Substitution series in a minibinder against a bacterial DUF4928 domain-containing protein

Target, DUF4928 domain-containing protein: MKSSSRSTRTLVRDMIVQAEERQRNAPGMQYAGAVLQHLVGAKLDCALGIGNFEHNSFSTSDAQSGRAGDFFIGDVALHVTTAPGEAVIGRCRDNIDDGHRPIIVTTSRGVSAAEVLAENAGLGDRIDVFEVEQFVALNLYELGKFAAEGRRTAVGDVVTRYNEIVENFETDPSLKIEFKQ

Starting minibinder: MKREAIREYARLQRRIDRGEEIDEERLRELGRRIFYDDEAYAAFKELVREAAAQLGLEVLKVAGSLLLFRDPDGEVSLGLIAVVAEPVEAILAQ

Predicted structure:
């Protein structure tokens, strides 16, 4: 997949658009889901340090997985999906029962759907939803040096780490980003 | 009480941020008491907002141990609860 974007937000948008186009042309492939999961994983590694997050192939996540979420940050369980449905709400309910705080990270189109599903399940105040372009693009603050030393995620660092994750956890090398600039 | 649960939660999150091992079952129990009791969660968010304000930060969203906030320069950033945990503990110690 190709990008020449200089901003992380635009990179994420470009990759989602390309992945969704490829899915339309290849029924049964989950390109967008894999891209989202690994972009979020790359962001977390860049922001909080490699080795703090377990990465998995996208295909291991659903019906046979016992995982409480795609990623964990302390007591927070992150669920990364392009199309929130009843299944992810069910996993969020399981998180709540286990004392975890569920968060859904999804596309701009998915945000409203996730919020409606959570509200209909009576979990509207208990499931938080983030839009993935914003989630990946946000800077991370370090304690004690706030405005001057806020941690910035450079687009090149995200691309490098994303490609490493794909190399280690996916069999399809066409998921890698060919970044020019 | 909800104040004591919040104080202990903040302390455990600081230890996690420093790379220390903690009692994960205790953290989950505290989370259940804070985040899934409407009154306790409202108190938690109020304390986080007050603590953040002492650091010049405006809290835009609280999602458990994840915070979305604006700094004095107007930049929006994602942070962990450890960013505000010390002032939270200090407020609760009074």
């Amino acid at each position: 997949m190709k990008s020449s974007s200089r901003s992380t937000r635009t990179l994420v948008r470009d990759m989602i658009v390309q992945a969704e186009e490829r899915q339309r042309n290849a029924p049964g492939m989950q390109y967008a889901g894999a891209v989202l999961q690994h972009l979020v994983g790359a962001k977390l590694d860049c922001a909080l340090g490699i080795g703090n997050f377990e990465h998995n192939s996208f295909s291991t996540s659903d019906a046979q997985s016992g995982r409480a979420g795609d990623f964990f940050i302390g007591d927070v369980a992150l669920h990364v999906t392009t199309a929130p449905g009843e299944a992810v709400i069910g996993r969020c309910r399981d998180n709540i029962d286990d004392g975890h705080r569920p968060i859904i990270v999804t596309t701009s189109r998915g945000v409203s759907a996730a919020e409606v599903l959570a509200e209909n399940a009576g979990l509207g105040d208990r499931i938080d939803v983030f839009e993935v372009e914003q989630f990946v693009a946000l800077n991370l603050y370090e304690l004690g040096k706030f405005a001057a030393e806020g941690r910035r995620t450079a687009v090149g660092d995200v691309v490098t780490r994303y490609n490493e994750i794909v190399e280690n956890f996916e069999t399809d090398p066409s998921l890698k980003i060919e970044f020019k600039q | 009480m909800k104040r004591e649960a919040i104080r202990e939660y903040a302390r455990l999150q600081r230890r996690i941020d420093r790379g220390e091992e903690i009692d994960e079952e205790r953290l989950r129990e505290l989370g259940r008491r804070i985040f899934y009791d409407d009154e306790a969660y409202a108190a938690f968010k109020e304390l986080v907002r007050e603590a953040a304000a002492q650091l010049g930060l405006e809290v835009l969203k609280v999602a458990g141990s994840l915070l979305l906030f604006r700094d004095p320069d107007g930049e929006v950033s994602l942070g962990l609860i450890a960013v505000v945990a010390e002032p939270v503990e200090a407020i609760l110690a009074q």

All structures and effects on binding described here are computed predictions, not measurements.

Round 1. The starting binder receives Y36F (helix 2), L57H (loop) and E75D (strand 3), and is expected to be a weaker binder. No reliable pose emerges. Originally, Y36 hydrogen-bonds to the target's H100 backbone, L57 rests on target Y141, and E75 engages target N139 and R152. The missing hydroxyl, the more polar histidine or the shorter acid could each be responsible. The starting sequence remains the working design.

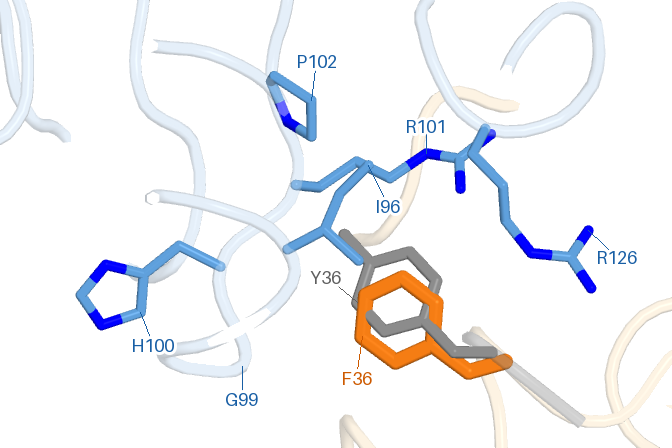
Y36F, with the old side chain in gray, the new one in orange, and target residues including I96, H100 and R126 in blue. These views use one predicted model apiece and draw its polar contacts as dashes; the text goes by what most predictions agree on, which may be fewer bonds.

Round 2. With Y9K in helix 1, the modelled interface improves. The tyrosine's hydrogen bond and packing with target D75 give way to a salt bridge, suggesting that this acid is better served by an opposite charge. Elsewhere, binder F35 gains contact with target D75 and H100, while Y36 loses its bond to H100. Y9K is carried forward.

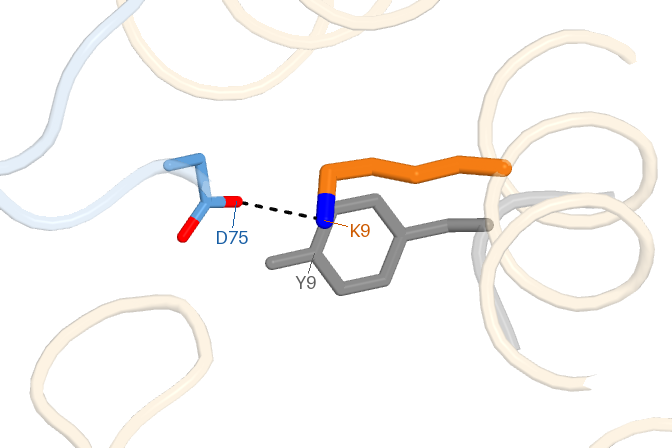
Y9K beside target D75.

Round 3. Y36I, F69G (strand 2) and E75D make the design far less likely to bind, by the model. The variant cannot be placed with confidence. In the working design, these positions contact target R126, Y141 and N139, respectively. Glycine may destabilize the strand, and aspartate may fall short of N139, but neither effect is isolated. All three are discarded.

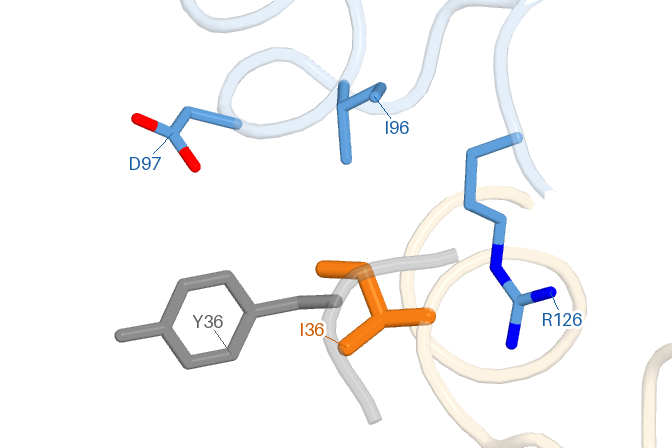
Y36I with target I96, D97 and R126.

Round 4. R32Y in helix 2, with the loop substitutions D37Q and D73E, is expected to give a much weaker binder. No dependable complex is predicted. Of the replaced residues, only R32 has steady contacts, lying along target D97 to G99 and pairing with D98. Loss of its charge is therefore a plausible cause. The working design is unchanged.

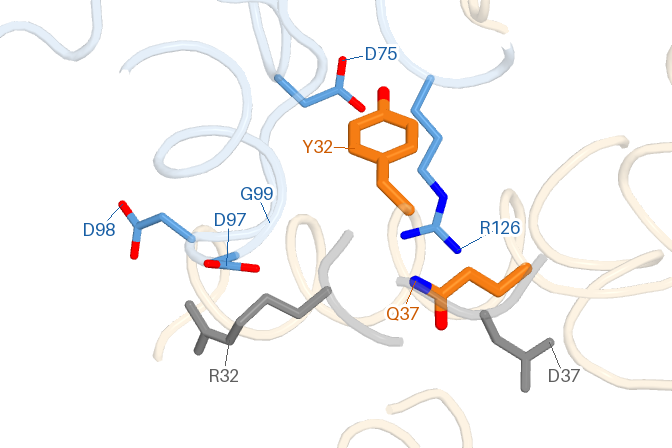
R32Y and D37Q, overlaid on the earlier design's pose, near target D97, D98, G99 and R126.

Round 5. F69V, S77R (strand 3) and V83N (helix 4) are combined, and the modelled interface improves greatly. All three border target Y141. Valine largely withdraws from it, arginine lies against both Y141 and N139 where serine only grazed them, and asparagine trades contact with target L143 for a hydrogen bond to the Y141 backbone. Longer reach and added polar bonding may suit this target loop, though credit belongs to the set. All three enter the working design.

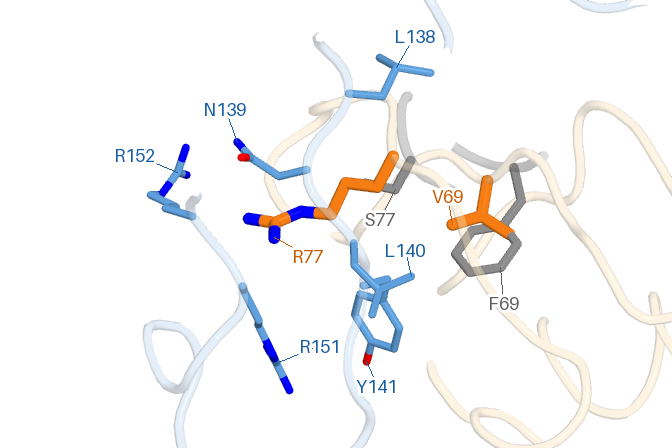
S77R and F69V with target L138 to Y141, R151 and R152.

Round 6. With A82S in helix 4, the design is less likely to bind, by the model. Neither residue makes a lasting contact with the target. Elsewhere, binder L55 leaves target L143 while other contacts appear, so the contacts offer no clear explanation. Alanine stays.

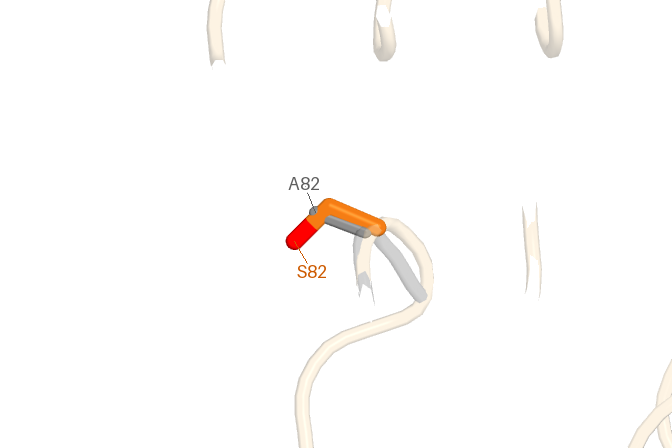
A82S, with no target residue near enough to draw.

Round 7. F35L and Y36N in helix 2, with A63S in strand 1, are expected to yield a stronger binder. Leucine retains contact with target D75 and shifts from R101 to H100. Asparagine covers less surface than tyrosine but hydrogen-bonds to the target's I96 backbone, while its own backbone bonds to R126. Serine preserves alanine's packing against target I103 and D128 and adds a hydrogen bond to D128. Binder D38 also regains a salt bridge with target R126. These polar links together probably outweigh the lost aromatic packing, and the three substitutions are kept.

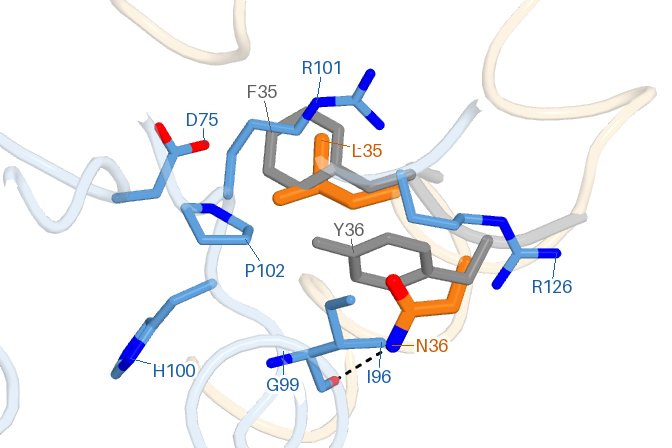
Y36N and F35L among target D75, I96, H100, R101 and R126.

Round 8. Y41F is made in helix 3, and the modelled interface deteriorates sharply. The ring still meets target R101 and now also R126, but binder N36 loses both hydrogen bonds and L35 leaves target D75. Although the hydroxyl has no steady bond to the target in the working design, it may help position this region. Tyrosine is retained.

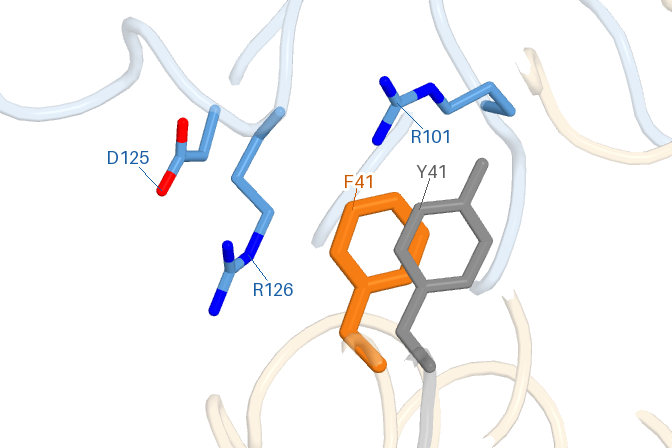
Y41F near target R101, D125 and R126.

Round 9. R28F (helix 2), N36G and N83I leave the design much less likely to bind, by the model. Its placement on the target is uncertain. The substitutions remove a positive charge beside target D98, the side chain that engages I96, and an amide next to Y141; glycine may also loosen the helix. None is adopted.

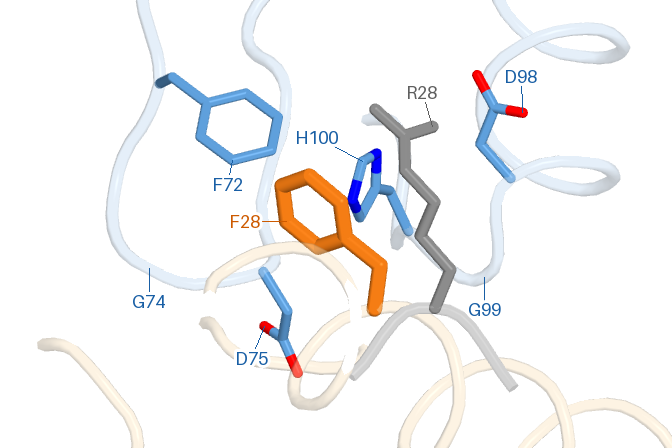
R28F, superimposed on the earlier design's pose, with target residues including D75, D98 and H100.

Round 10. A variant carrying N36V, V62H (strand 1) and R77Y is expected to be a far weaker binder. Position 36 loses its hydrogen bonds to target I96 and R126. Tyrosine still lies along target N139 to Y141 but lacks arginine's bonds to the L140 and A147 backbones. Position 62 only brushes target D128 either way, so the lost hydrogen bonds seem the likelier cause. The working design stands.

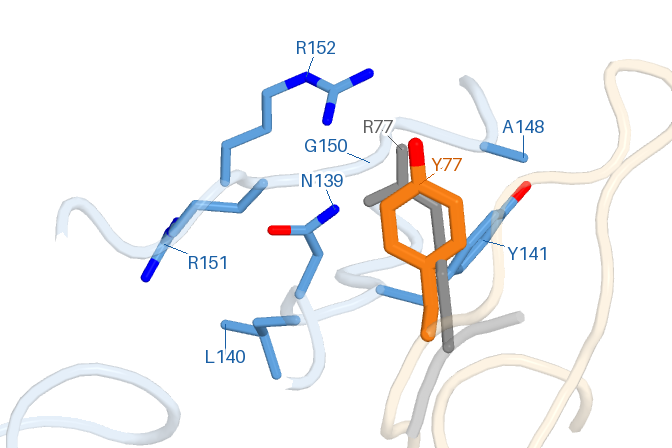
R77Y alongside target N139 to Y141 and G150 to R152.

Round 11. After Q13N (helix 1), N36W and S63E, the modelled interface deteriorates markedly. Position 13 gives up a faint contact with target G74 and D75. Tryptophan keeps a bond to the target's I96 backbone, but the link to R126 goes. Glutamate forms a salt bridge with target R101 yet sits close to D128, where repulsion may replace serine's hydrogen bond. The set is dropped.

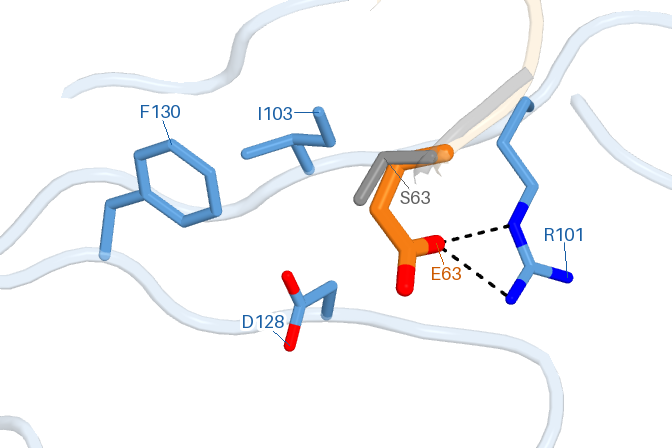
S63E with target R101, I103, D128 and F130.

Round 12. With Y41T, V62I and V69I, binding is far less likely, by the model. Threonine no longer reaches target R101, and binder K45 now approaches that like charge. I69 gains packing against target Y141, while I62 stays marginal. Binder N36 loses its hydrogen bonds, as it does with Y41F, which suggests a shared disturbance from replacing the tyrosine. Nothing is carried forward.

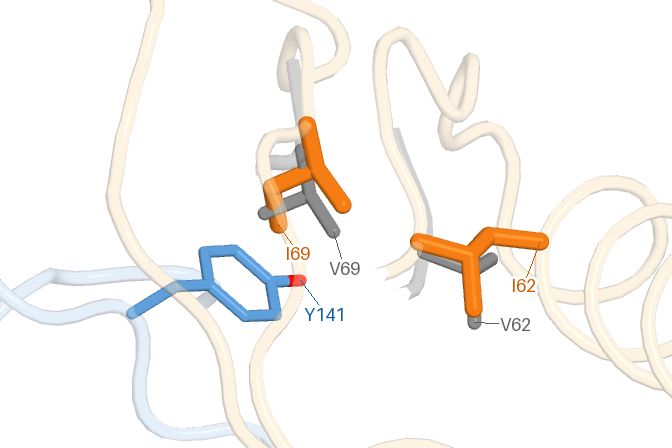
V62I and V69I, shown with target Y141.

Round 13. K9R, R32P and L35E are expected to produce a much weaker binder. Arginine maintains the salt bridge to target D75. Proline loses R32's bond to the target's D97 backbone and may distort helix 2. Glutamate pairs with target R101 but brings negative charge close to D75, a possible cost that neutral leucine avoids. The working design is kept.

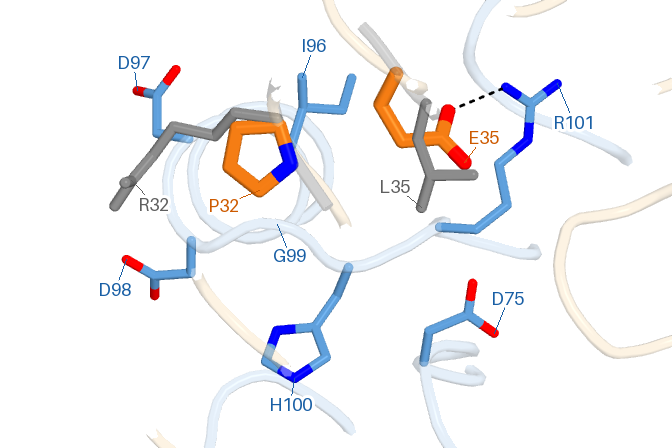
L35E and R32P near target D75 and I96 to R101.

Round 14. L68E (strand 2), R77Q and I91L (helix 4) are introduced, and the modelled interface deteriorates severely. Glutamine hydrogen-bonds to target Y141 but gives up arginine's wider hold on N139, L140 and A147. Glutamate puts a charge at the edge of hydrophobic target F130, and position 91 remains off the interface. Either the shorter reach or the new charge could account for the decline. The variant is set aside.

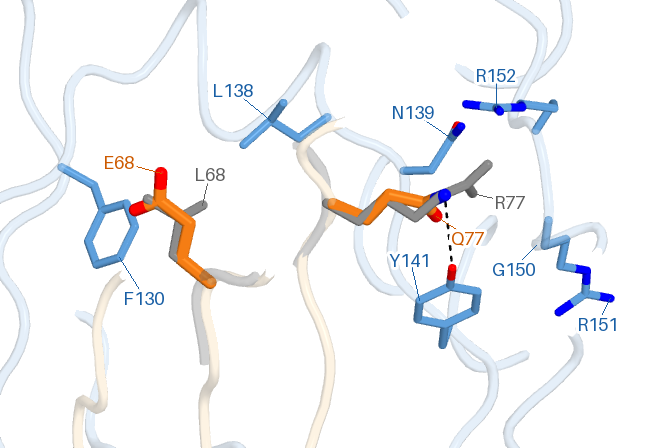
R77Q and L68E with target F130, L138, N139 and Y141.

Round 15. G31H (helix 2), N36V and Y41Q make binding much less likely, by the model. Histidine adds packing against target D75 and G99, and glutamine replaces ring packing on target R101 with a hydrogen bond. Valine only skims target I96 and R126. The new contacts apparently fail to offset the loss of asparagine's bonds and tyrosine's ring. None is retained.

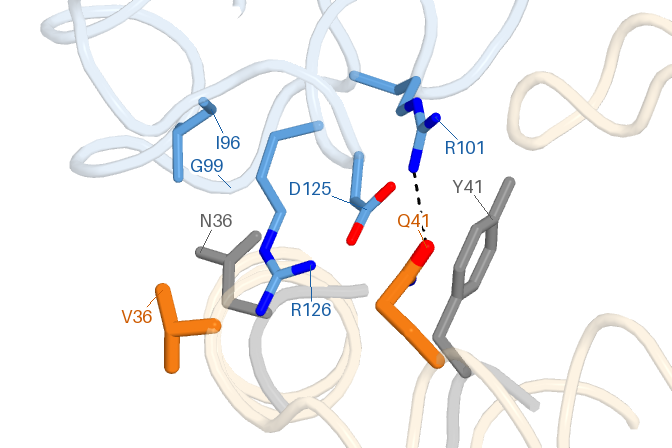
N36V and Y41Q beside target I96, R101 and R126.

Round 16. The combination of D73E, R77Q and N83V is expected to be a far weaker binder. Positions 73 and 77 both lose contact with target A147, and glutamine touches only Y141, without arginine's hydrogen bonds to the target backbone. Valine adds contact with target L143, seemingly too little to compensate. The working design does not change.

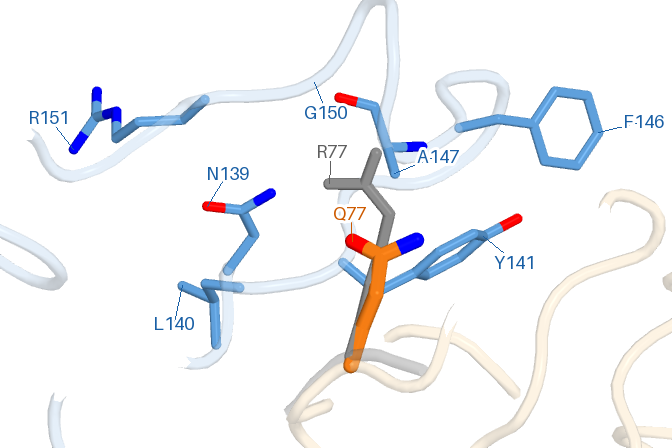
R77Q with target N139, L140, Y141 and A147.

The best design overall is that of round 7, which carries Y9K, F35L, Y36N, A63S, F69V, S77R and V83N. Its interface is confidently predicted, and it is expected to be a much stronger binder than the starting design.

Final minibinder: MKREAIREKARLQRRIDRGEEIDEERLRELGRRILNDDEAYAAFKELVREAAAQLGLEVLKVSGSLLLVRDPDGEVRLGLIANVAEPVEAILAQ

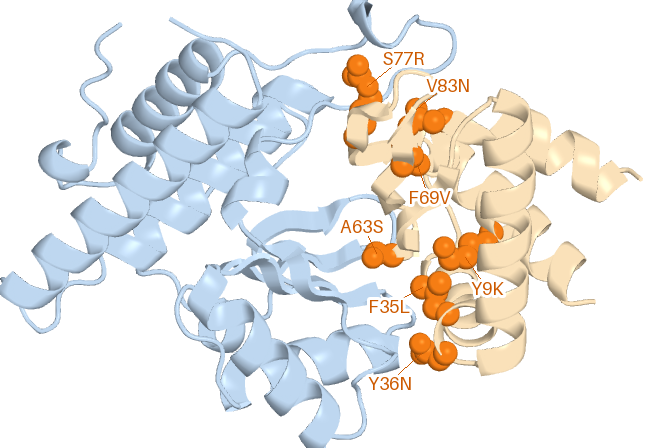
The final complex, with the target in pale blue, the binder in pale orange, and side chains that differ from the start as orange spheres.

On the target's polar patch, the predictions favor complementary charges and hydrogen bonds: binder K9 against D75, R32 along D97 to G99, D38 against R126, and N36 bonded to the I96 backbone, with neutral leucine at 35 and tyrosine at 41 against R101. In the middle, binder K61, a small hydroxyl side chain at 63 and hydrophobic L66 cover target I103 and D128 to F130. Along the target's L138 to Y141 loop, binder L78 supplies hydrophobic packing and backbone pairing, glutamate at 75 reaches N139 and R152, and arginine at 77 bonds to the backbone despite nearby target R152.

Among these preferences, only lysine over tyrosine at 9 and tyrosine over phenylalanine at 41 rest on single substitutions; the others are inferred from contacts and grouped changes. With that caution, the predictions disfavor acids at binder positions 35, 63 and 68, glycine or proline substitutions within the contacting helices and strands, a shorter acid at 75, and replacement of R32, N36, Y41 or R77.